Designing a minibinder for a DUF4279 protein

The target is a DUF4279 domain-containing protein from Burkholderiaceae, and the sequence shown may be just one domain of it.

Target sequence: MATHDEQLAYASFTISGDGVDPAFWTKYFQQQPDVARMKGERMRPPAGKLYAERPIGFWGVRTKGRVRSDLLALHLWYLKTSLALPRRDLPELLEQANAKMRFFCYWVNESGNRIPDIPEPIRTMMEGMGGTIEIDEYRW

The site is a face of β-strands with flanking loops, where aromatic side chains lie among charged and hydroxyl-bearing ones. An 85-residue minibinder meets it mainly through two helices.

Starting binder: MELTEEEILERIRKAIRELRKKKPNALIKIIVYDKKGKESEYEFSADPDNSDEIIVLLRYYLKDAKKVDISIDEKGNLVVEIYKR

In silico complex, binder last:
């Protein structure tokens, strides 16, 4: 239901892997992440309990609050532009970090009849860099 | 249970999607046990923005899982319990 100020589409760009150093990626993209985790990092949990070390590194940026559209394509173009993708050196840097990148897409399809509008140039770009595009589909 | 790693992940993702629909203010708890007991405990809001991090975390732990339990606790939170080999 759209009455709670929720859009039907959001996207994020994420890098995850054993050697992900969030400070490196923040400098590389010249953009603060919305989520950053380093493998081995101990985090203070909300309940004040000490949990185990983070098992995998993570650096991510999100379109929520930045792109007001129900069209997934606009979210993906925004990410491409803001991150200056494609980048020629990115596949090698990811390999050195033992990391993978992806676009992760929140997609609401109440009718079951909507098709995620992923632009072909975006798909070709991500595949060419060795990345993936993942859809998390909801039917409310 | 003879479910594959991907089938287990899809069941968890389905449970998360149902939680977000029915109880958007509930938490998603992931508890990992090793042979010594509780190893790790993670909490996420039901906010869809957390999905990518949750899925990455689940894929990491499901690789070495012998048993996975999915339940709703008395406060209405989704609880995923992963027992490592």
């Amino acid at each position: 239901m759209a009455t709670h100020d929720e859009q039907l589409a959001y996207a994020s760009f994420t890098i995850s892997g054993d050697g992900v150093d969030p400070a490196f990626w923040t400098k590389y993209f010249q953009q603060q992440p919305d989520v950053a985790r380093m493998k081995g990092e101990r985090m203070r949990p909300p309940a004040g309990k000490l949990y185990a070390e983070r098992p995998i590194g993570f650096w991510g940026v999100r379109t929520k609050g930045r792109v007001r559209s129900d069209l997934l394509a606009l979210h993906l173009w925004y990410l491409k532009t803001s991150l200056a993708l494609p980048r020629r050196d990115l596949p090698e840097l990811l390999e050195q970090a033992n990391a993978k990148m992806r676009f992760f897409c929140y997609w609401v399809n109440e009718s079951g009849n909507r098709i995620p509008d992923i632009p072909e140039p975006i798909r070709t770009m991500m595949e060419g860099m060795g990345g993936t595009i993942e859809i998390d589909e909801y039917r409310w | 249970m003879e479910l594959t790693e991907e089938e287990i992940l899809e069941r968890i993702r389905k449970a998360i999607r149902e939680l977000r629909k029915k109880k958007p203010n509930a938490l998603i708890k992931i508890i990992v046990y090793d042979k010594k007991g509780k190893e790790s405990e993670y909490e996420f809001s039901a906010d869809p923005d957390n999905s990518d991090e949750i899925i990455v975390l689940l894929r990491y732990y499901l690789k070495d899982a012998k048993k996975v339990d999915i339940s709703i606790d008395e406060k209405g939170n989704l609880v995923v319990e992963i027992y490592k080999r």

All structures and effects on binding described here are computed estimates, not measurements. Each step makes one or more swaps in the binder, working from the best design so far and comparing against it.

Step 1. D52L+L57K alters helix 2. Binder D52 hydrogen-bonds to target T14, pairs with target R102 and lies against target F58 and F104, while binder L57 rests on target P55. The variant is predicted to bind far less well than the starting design. L52 keeps the packing but loses the polar bonds, and K57 brings a positive charge near target R54. Either could explain the drop.

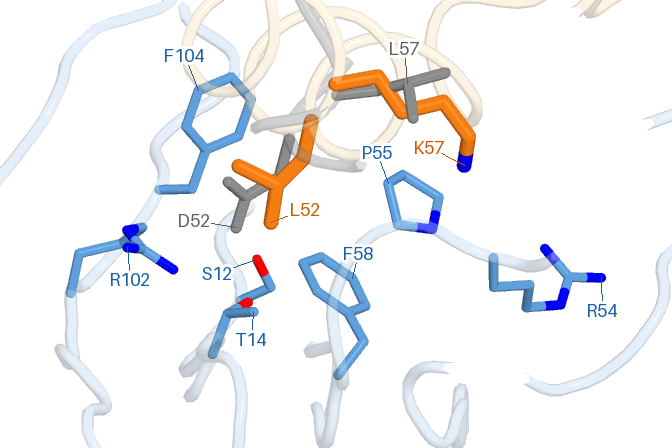
D52L+L57K is shown with target S12, T14, R54, P55 and R102, with old side chains gray, new ones orange and target residues blue. Here and below, any dashes link polar atoms that lie close in one sampled model; some don't hold up in repeat predictions, and the text doesn't count them.

Step 2. E53F replaces a helix 2 glutamate that pairs with target R37 and R54 and touches target F58. Put simply, the binder is expected to hold about as tightly as before, and the swap is not kept. The ring lies against target R37 and F58, so packing may make up for the lost salt bridges.

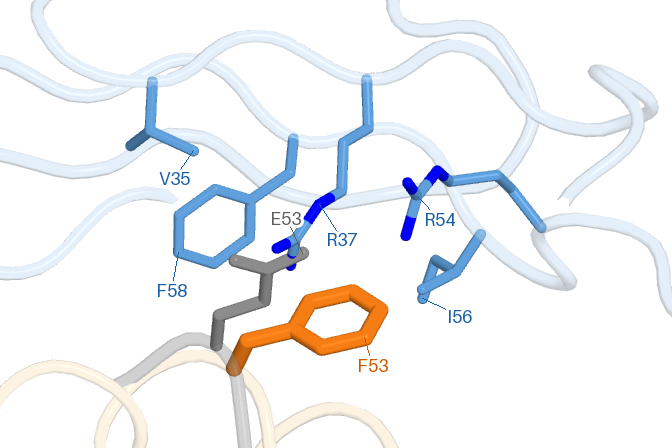
E53F is shown with target V35, R37, R54 and F58.

Step 3. E53H+I55T changes the same glutamate and a nearby isoleucine that rests on target F104. The pair is predicted to enhance affinity and is carried forward. H53 fits against target V35, R37 and F58, T55 still meets target F104, and binder K38 and E41 now reach target P46. A smaller, polar side chain may suit position 55, near the target's charged R102 and E134, though this step cannot separate the swaps.

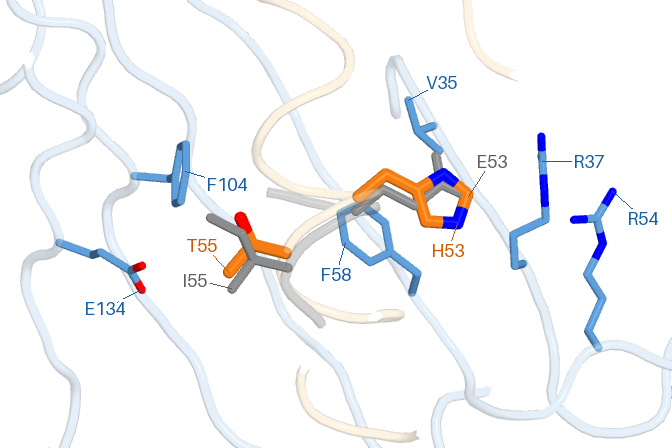
E53H+I55T is shown with target V35, R37, F58 and F104.

Step 4. R13M+N25D+S51N spans both helices and a loop. Binder R13 pairs with target E134, N25 has no lasting contact, and S51 touches target F104 and hydrogen-bonds to target D136. The model gives improved binding, and all three swaps are kept. N51 adds a hydrogen bond to target Y138, M13 only grazes target D136, and D25 stays unengaged. Binder P48 also gains contact with target Y138, and binder T55 bonds to target R102. The longer reach of the asparagine amide is a plausible cause, but it is not isolated.

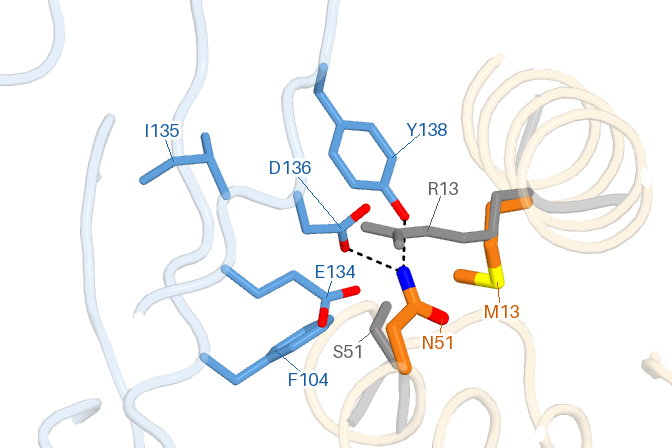
R13M+S51N is shown with target F104, E134, D136 and Y138.

Step 5. K21H+D52L changes a helix 1 lysine that touches target W140 and bonds to the backbone of target R139, and the aspartate now bonded to target S12, T14 and R102. For predicted binding, this is very harmful. H21 retains only target W140, and L52 packs without making polar bonds. As in step 1, leucine probably leaves polar target groups covered but unpartnered.

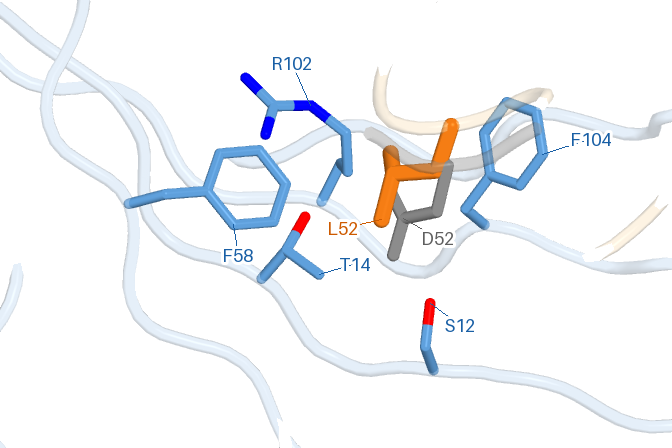
D52L is shown with target S12, T14, F58, R102 and F104.

Step 6. R20N+T55S shortens a helix 1 arginine lying on target Y138 and W140, and the threonine that meets target R102 and F104. In the model this neither helps nor hurts binding appreciably, and it is set aside. N20 hydrogen-bonds to target Y138, while S55 keeps the bond to target R102 but leaves target F104. The hydroxyl at position 55 may matter more than the methyl group.

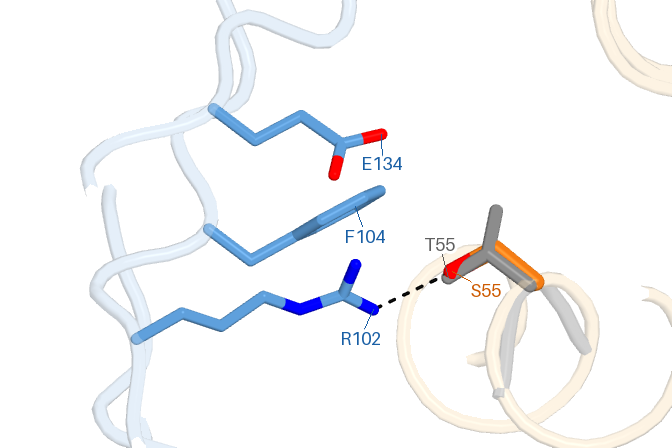
T55S is shown with target R102, F104 and E134.

Step 7. H53E restores the original glutamate where histidine lies against target R37 and F58. This binder roughly matches the best design so far in predicted binding, so H53 stays. Salt bridges to target R37 and R54 return, while contacts with target M43 and P46 are lost elsewhere. Position 53 appears tolerant, which points to I55T as the likelier source of the gain in step 3.

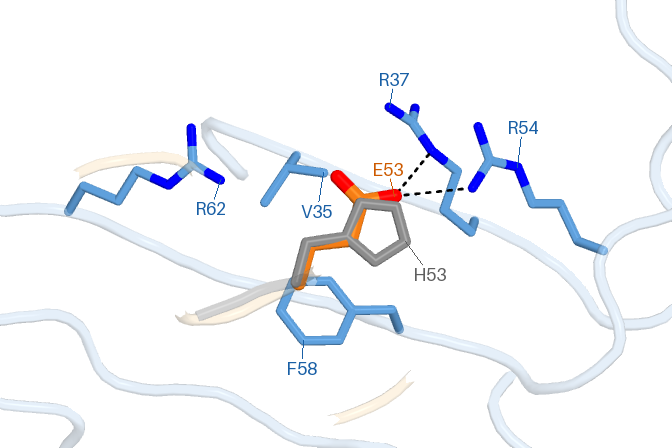
H53E is shown with target R37, R54 and F58.

Step 8. N51F+D52V replaces helix 2 neighbors, the first bonded to target D136 and Y138, the second to target S12, T14 and R102. The binder is expected to hold far less tightly. The model cannot place it reliably, so its contacts are unknown, but neither new side chain can supply the former hydrogen bonds.

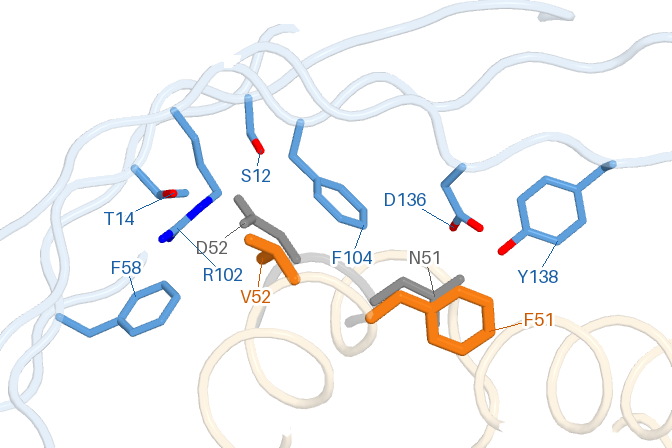
N51F+D52V is shown with target S12, T14, R102, D136 and Y138.

Step 9. K36E+E41K reverses the charges of a loop lysine that brushes target K49 and a strand 2 glutamate that rests on target P46. The prediction classes the pair as affinity-reducing. E36 makes no lasting contact, K41 only skims target Y51 and A52, and binder K38 also leaves target P46. A poorer fit to this target loop may be responsible.

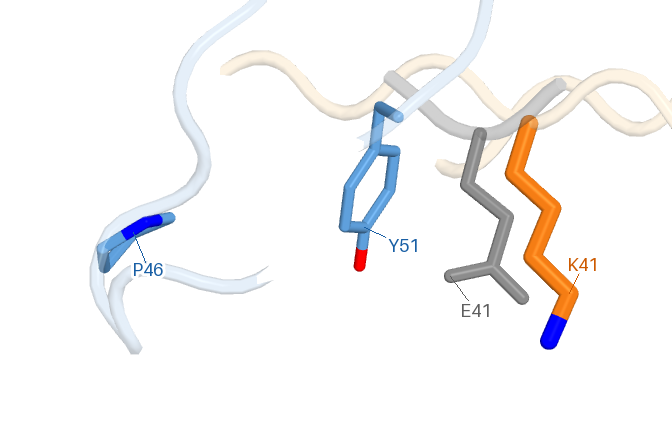
E41K is shown with target P46 and Y51.

Step 10. P48L+D49I+V56G runs along helix 2. Binder P48 lies on target Y106 and Y138, D49 meets target R62 and K64, and V56 sits among target S16, I56 and F58. Modelled binding is severely impaired, and no dependable bound arrangement emerges. Glycine removes packing and tends to weaken helices, and the other swaps may unsettle the first turn, but their shares are unknown.

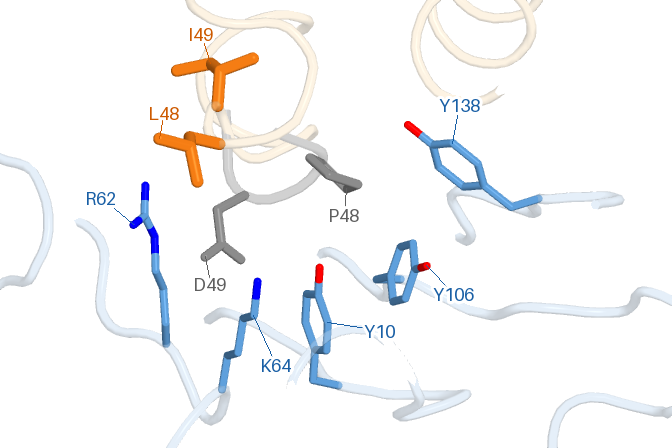
P48L+D49I is laid onto the earlier design's pose, with target Y10, R62, K64, Y106 and Y138.

Step 11. P48S+D49S+R59K changes the same proline and aspartate, plus a helix 2 arginine paired with target E134. The set is of little consequence for predicted binding and is not kept. S48 hydrogen-bonds to target Y10, S49 makes backbone hydrogen bonds with target Y10 and R62, and K59 preserves the salt bridge. Contact with target Y106 and Y138 also survives, which may explain the tolerance.

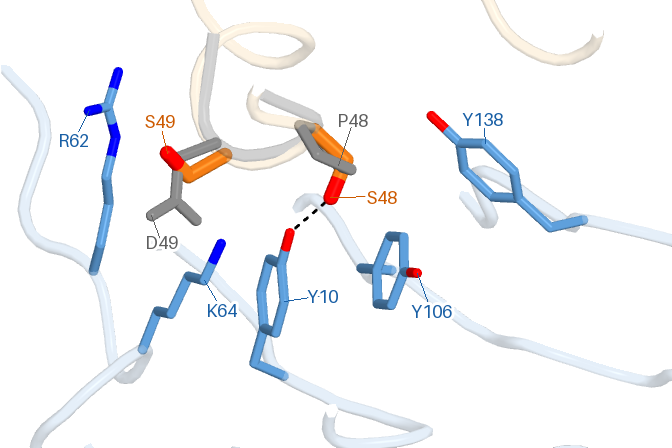
P48S+D49S is shown with target Y10, R62, Y106 and Y138.

Step 12. R20K+E39D+L57Q alters the arginine on target Y138 and W140, a strand 2 glutamate grazing target P46 and A52, and the leucine on target P55. Computed binding is neither clearly helped nor hurt, and the best design so far stands. K20 and Q57 keep their predecessors' partners, and D39 gives up only marginal contact, so little of importance seems to change.

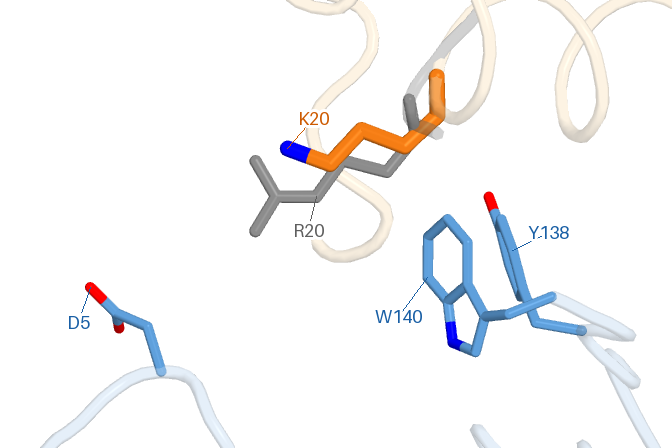
R20K is shown with target D5, Y138 and W140.

Step 13. K21I+K36E+D52L replaces the lysine on target R139 and W140, the lysine near target K49, and the aspartate bonded to target S12, T14 and R102. In predicted binding, this variant falls far below the best design so far. I21 touches only target W140, E36 is unengaged, and L52 again lacks polar bonds. D52L recurs in three large losses, making it the likeliest cause, although it is never tried alone.

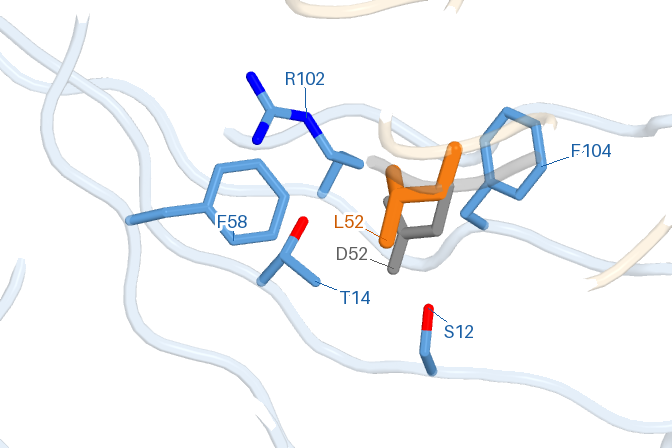
D52L is shown among target S12, T14, F58, R102 and F104.

Step 14. K14E+E41V+N51S changes a helix 1 lysine with no lasting contact, the glutamate on target P46, and the asparagine bonded to target D136 and Y138. The binder is expected to hold less tightly. E14 stays unengaged, V41 touches target P46 and K49, and S51 loses the bond to target Y138. This fits a useful role for N51, though position 41 also changes in the loss at step 9.

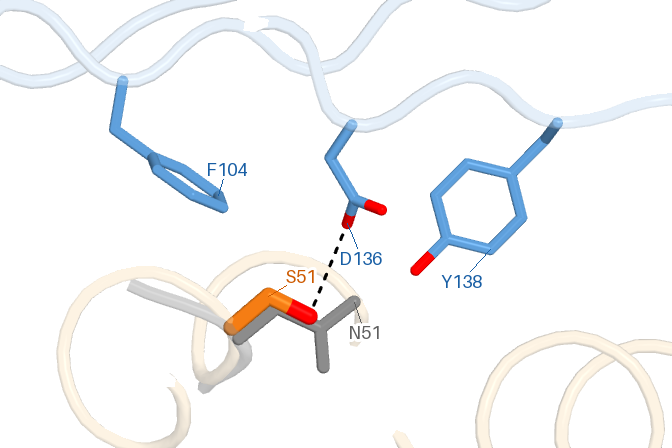
N51S is shown with target F104, D136 and Y138.

Step 15. D49S alone replaces the aspartate near the start of helix 2, which pairs with target R62 and touches target K64. The swap is predicted to enhance affinity and is kept. S49 retains the backbone hydrogen bond with target R62, adds one with target Y10 and lies against that tyrosine. Binder D52 shifts its salt bridge from target R102 to target R62 and loses its hydrogen bond to target T14. Serine may fit more closely while freeing that arginine for binder D52. The companion swaps in step 11 may have masked this benefit.

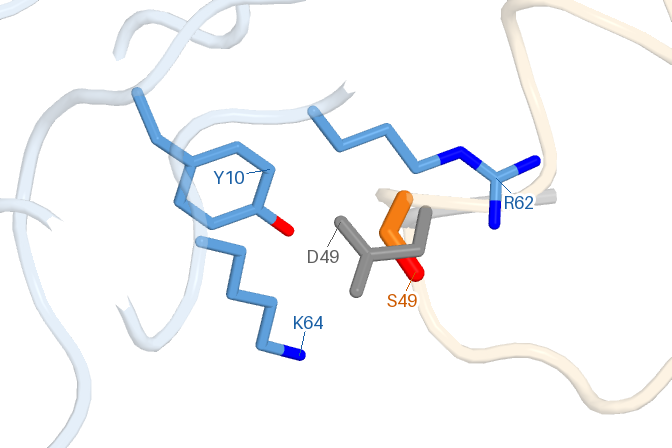
D49S is shown with target Y10, R62 and K64.

Step 16. M13K+S40Y+S49Y changes the methionine grazing target D136, a strand 2 serine grazing target P46, and the serine at target Y10 and R62. The model gives impaired binding. K13 pairs with target D136, Y40 meets target M43 and P55, and Y49 extends to target T63 and K64. These added contacts do not explain the decline. The cost may lie in helix 1, where binder R17 loses its bonds to target D136 and E137, and binder R20 leaves target Y138.

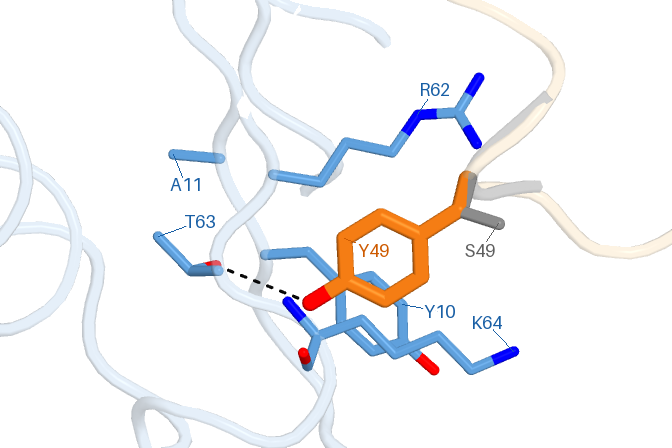
S49Y is shown with target Y10, R62, T63 and K64.

The best design overall comes from step 15. It carries R13M+N25D+D49S+S51N+E53H+I55T and is predicted to bind far better than the start, with a confidently modelled interface.

Final binder: MELTEEEILERIMKAIRELRKKKPDALIKIIVYDKKGKESEYEFSADPSNNDHITVLLRYYLKDAKKVDISIDEKGNLVVEIYKR

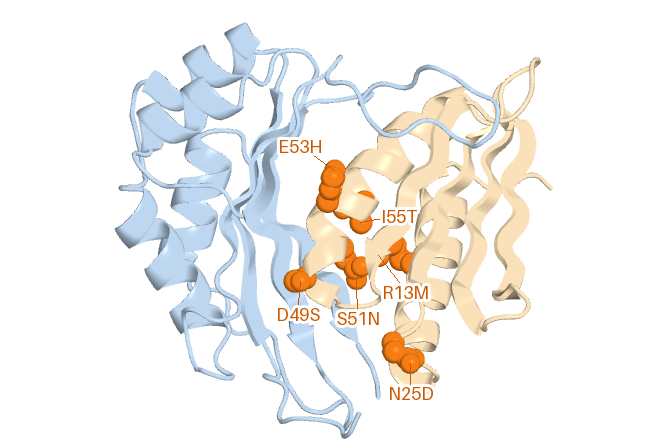
The final complex is shown with the target pale blue, the binder pale orange and side chains that differ from the start as orange spheres.

The predictions favor a binder whose helix 2 lies across the target's F58 and F104 while partnering the polar groups around them. That means aspartate at binder position 52, a small serine at 49, and probably asparagine at 51 and a small hydroxyl-bearing residue at 55. Position 53 accepts glutamate, histidine or phenylalanine. Binder P48, V56, L57, Y60 and Y61 supply further packing, while binder R17, R20 and K21 on helix 1 cover the target's end from D136 to W140.

Above all, the predictions disfavor designs with a hydrophobic residue at binder position 52. Bulk at 49, glycine at 56 and replacement of binder E41 also accompany weaker predicted binding, though each appears only alongside other swaps. At this site, well-placed polar groups seem to count for more than added bulk.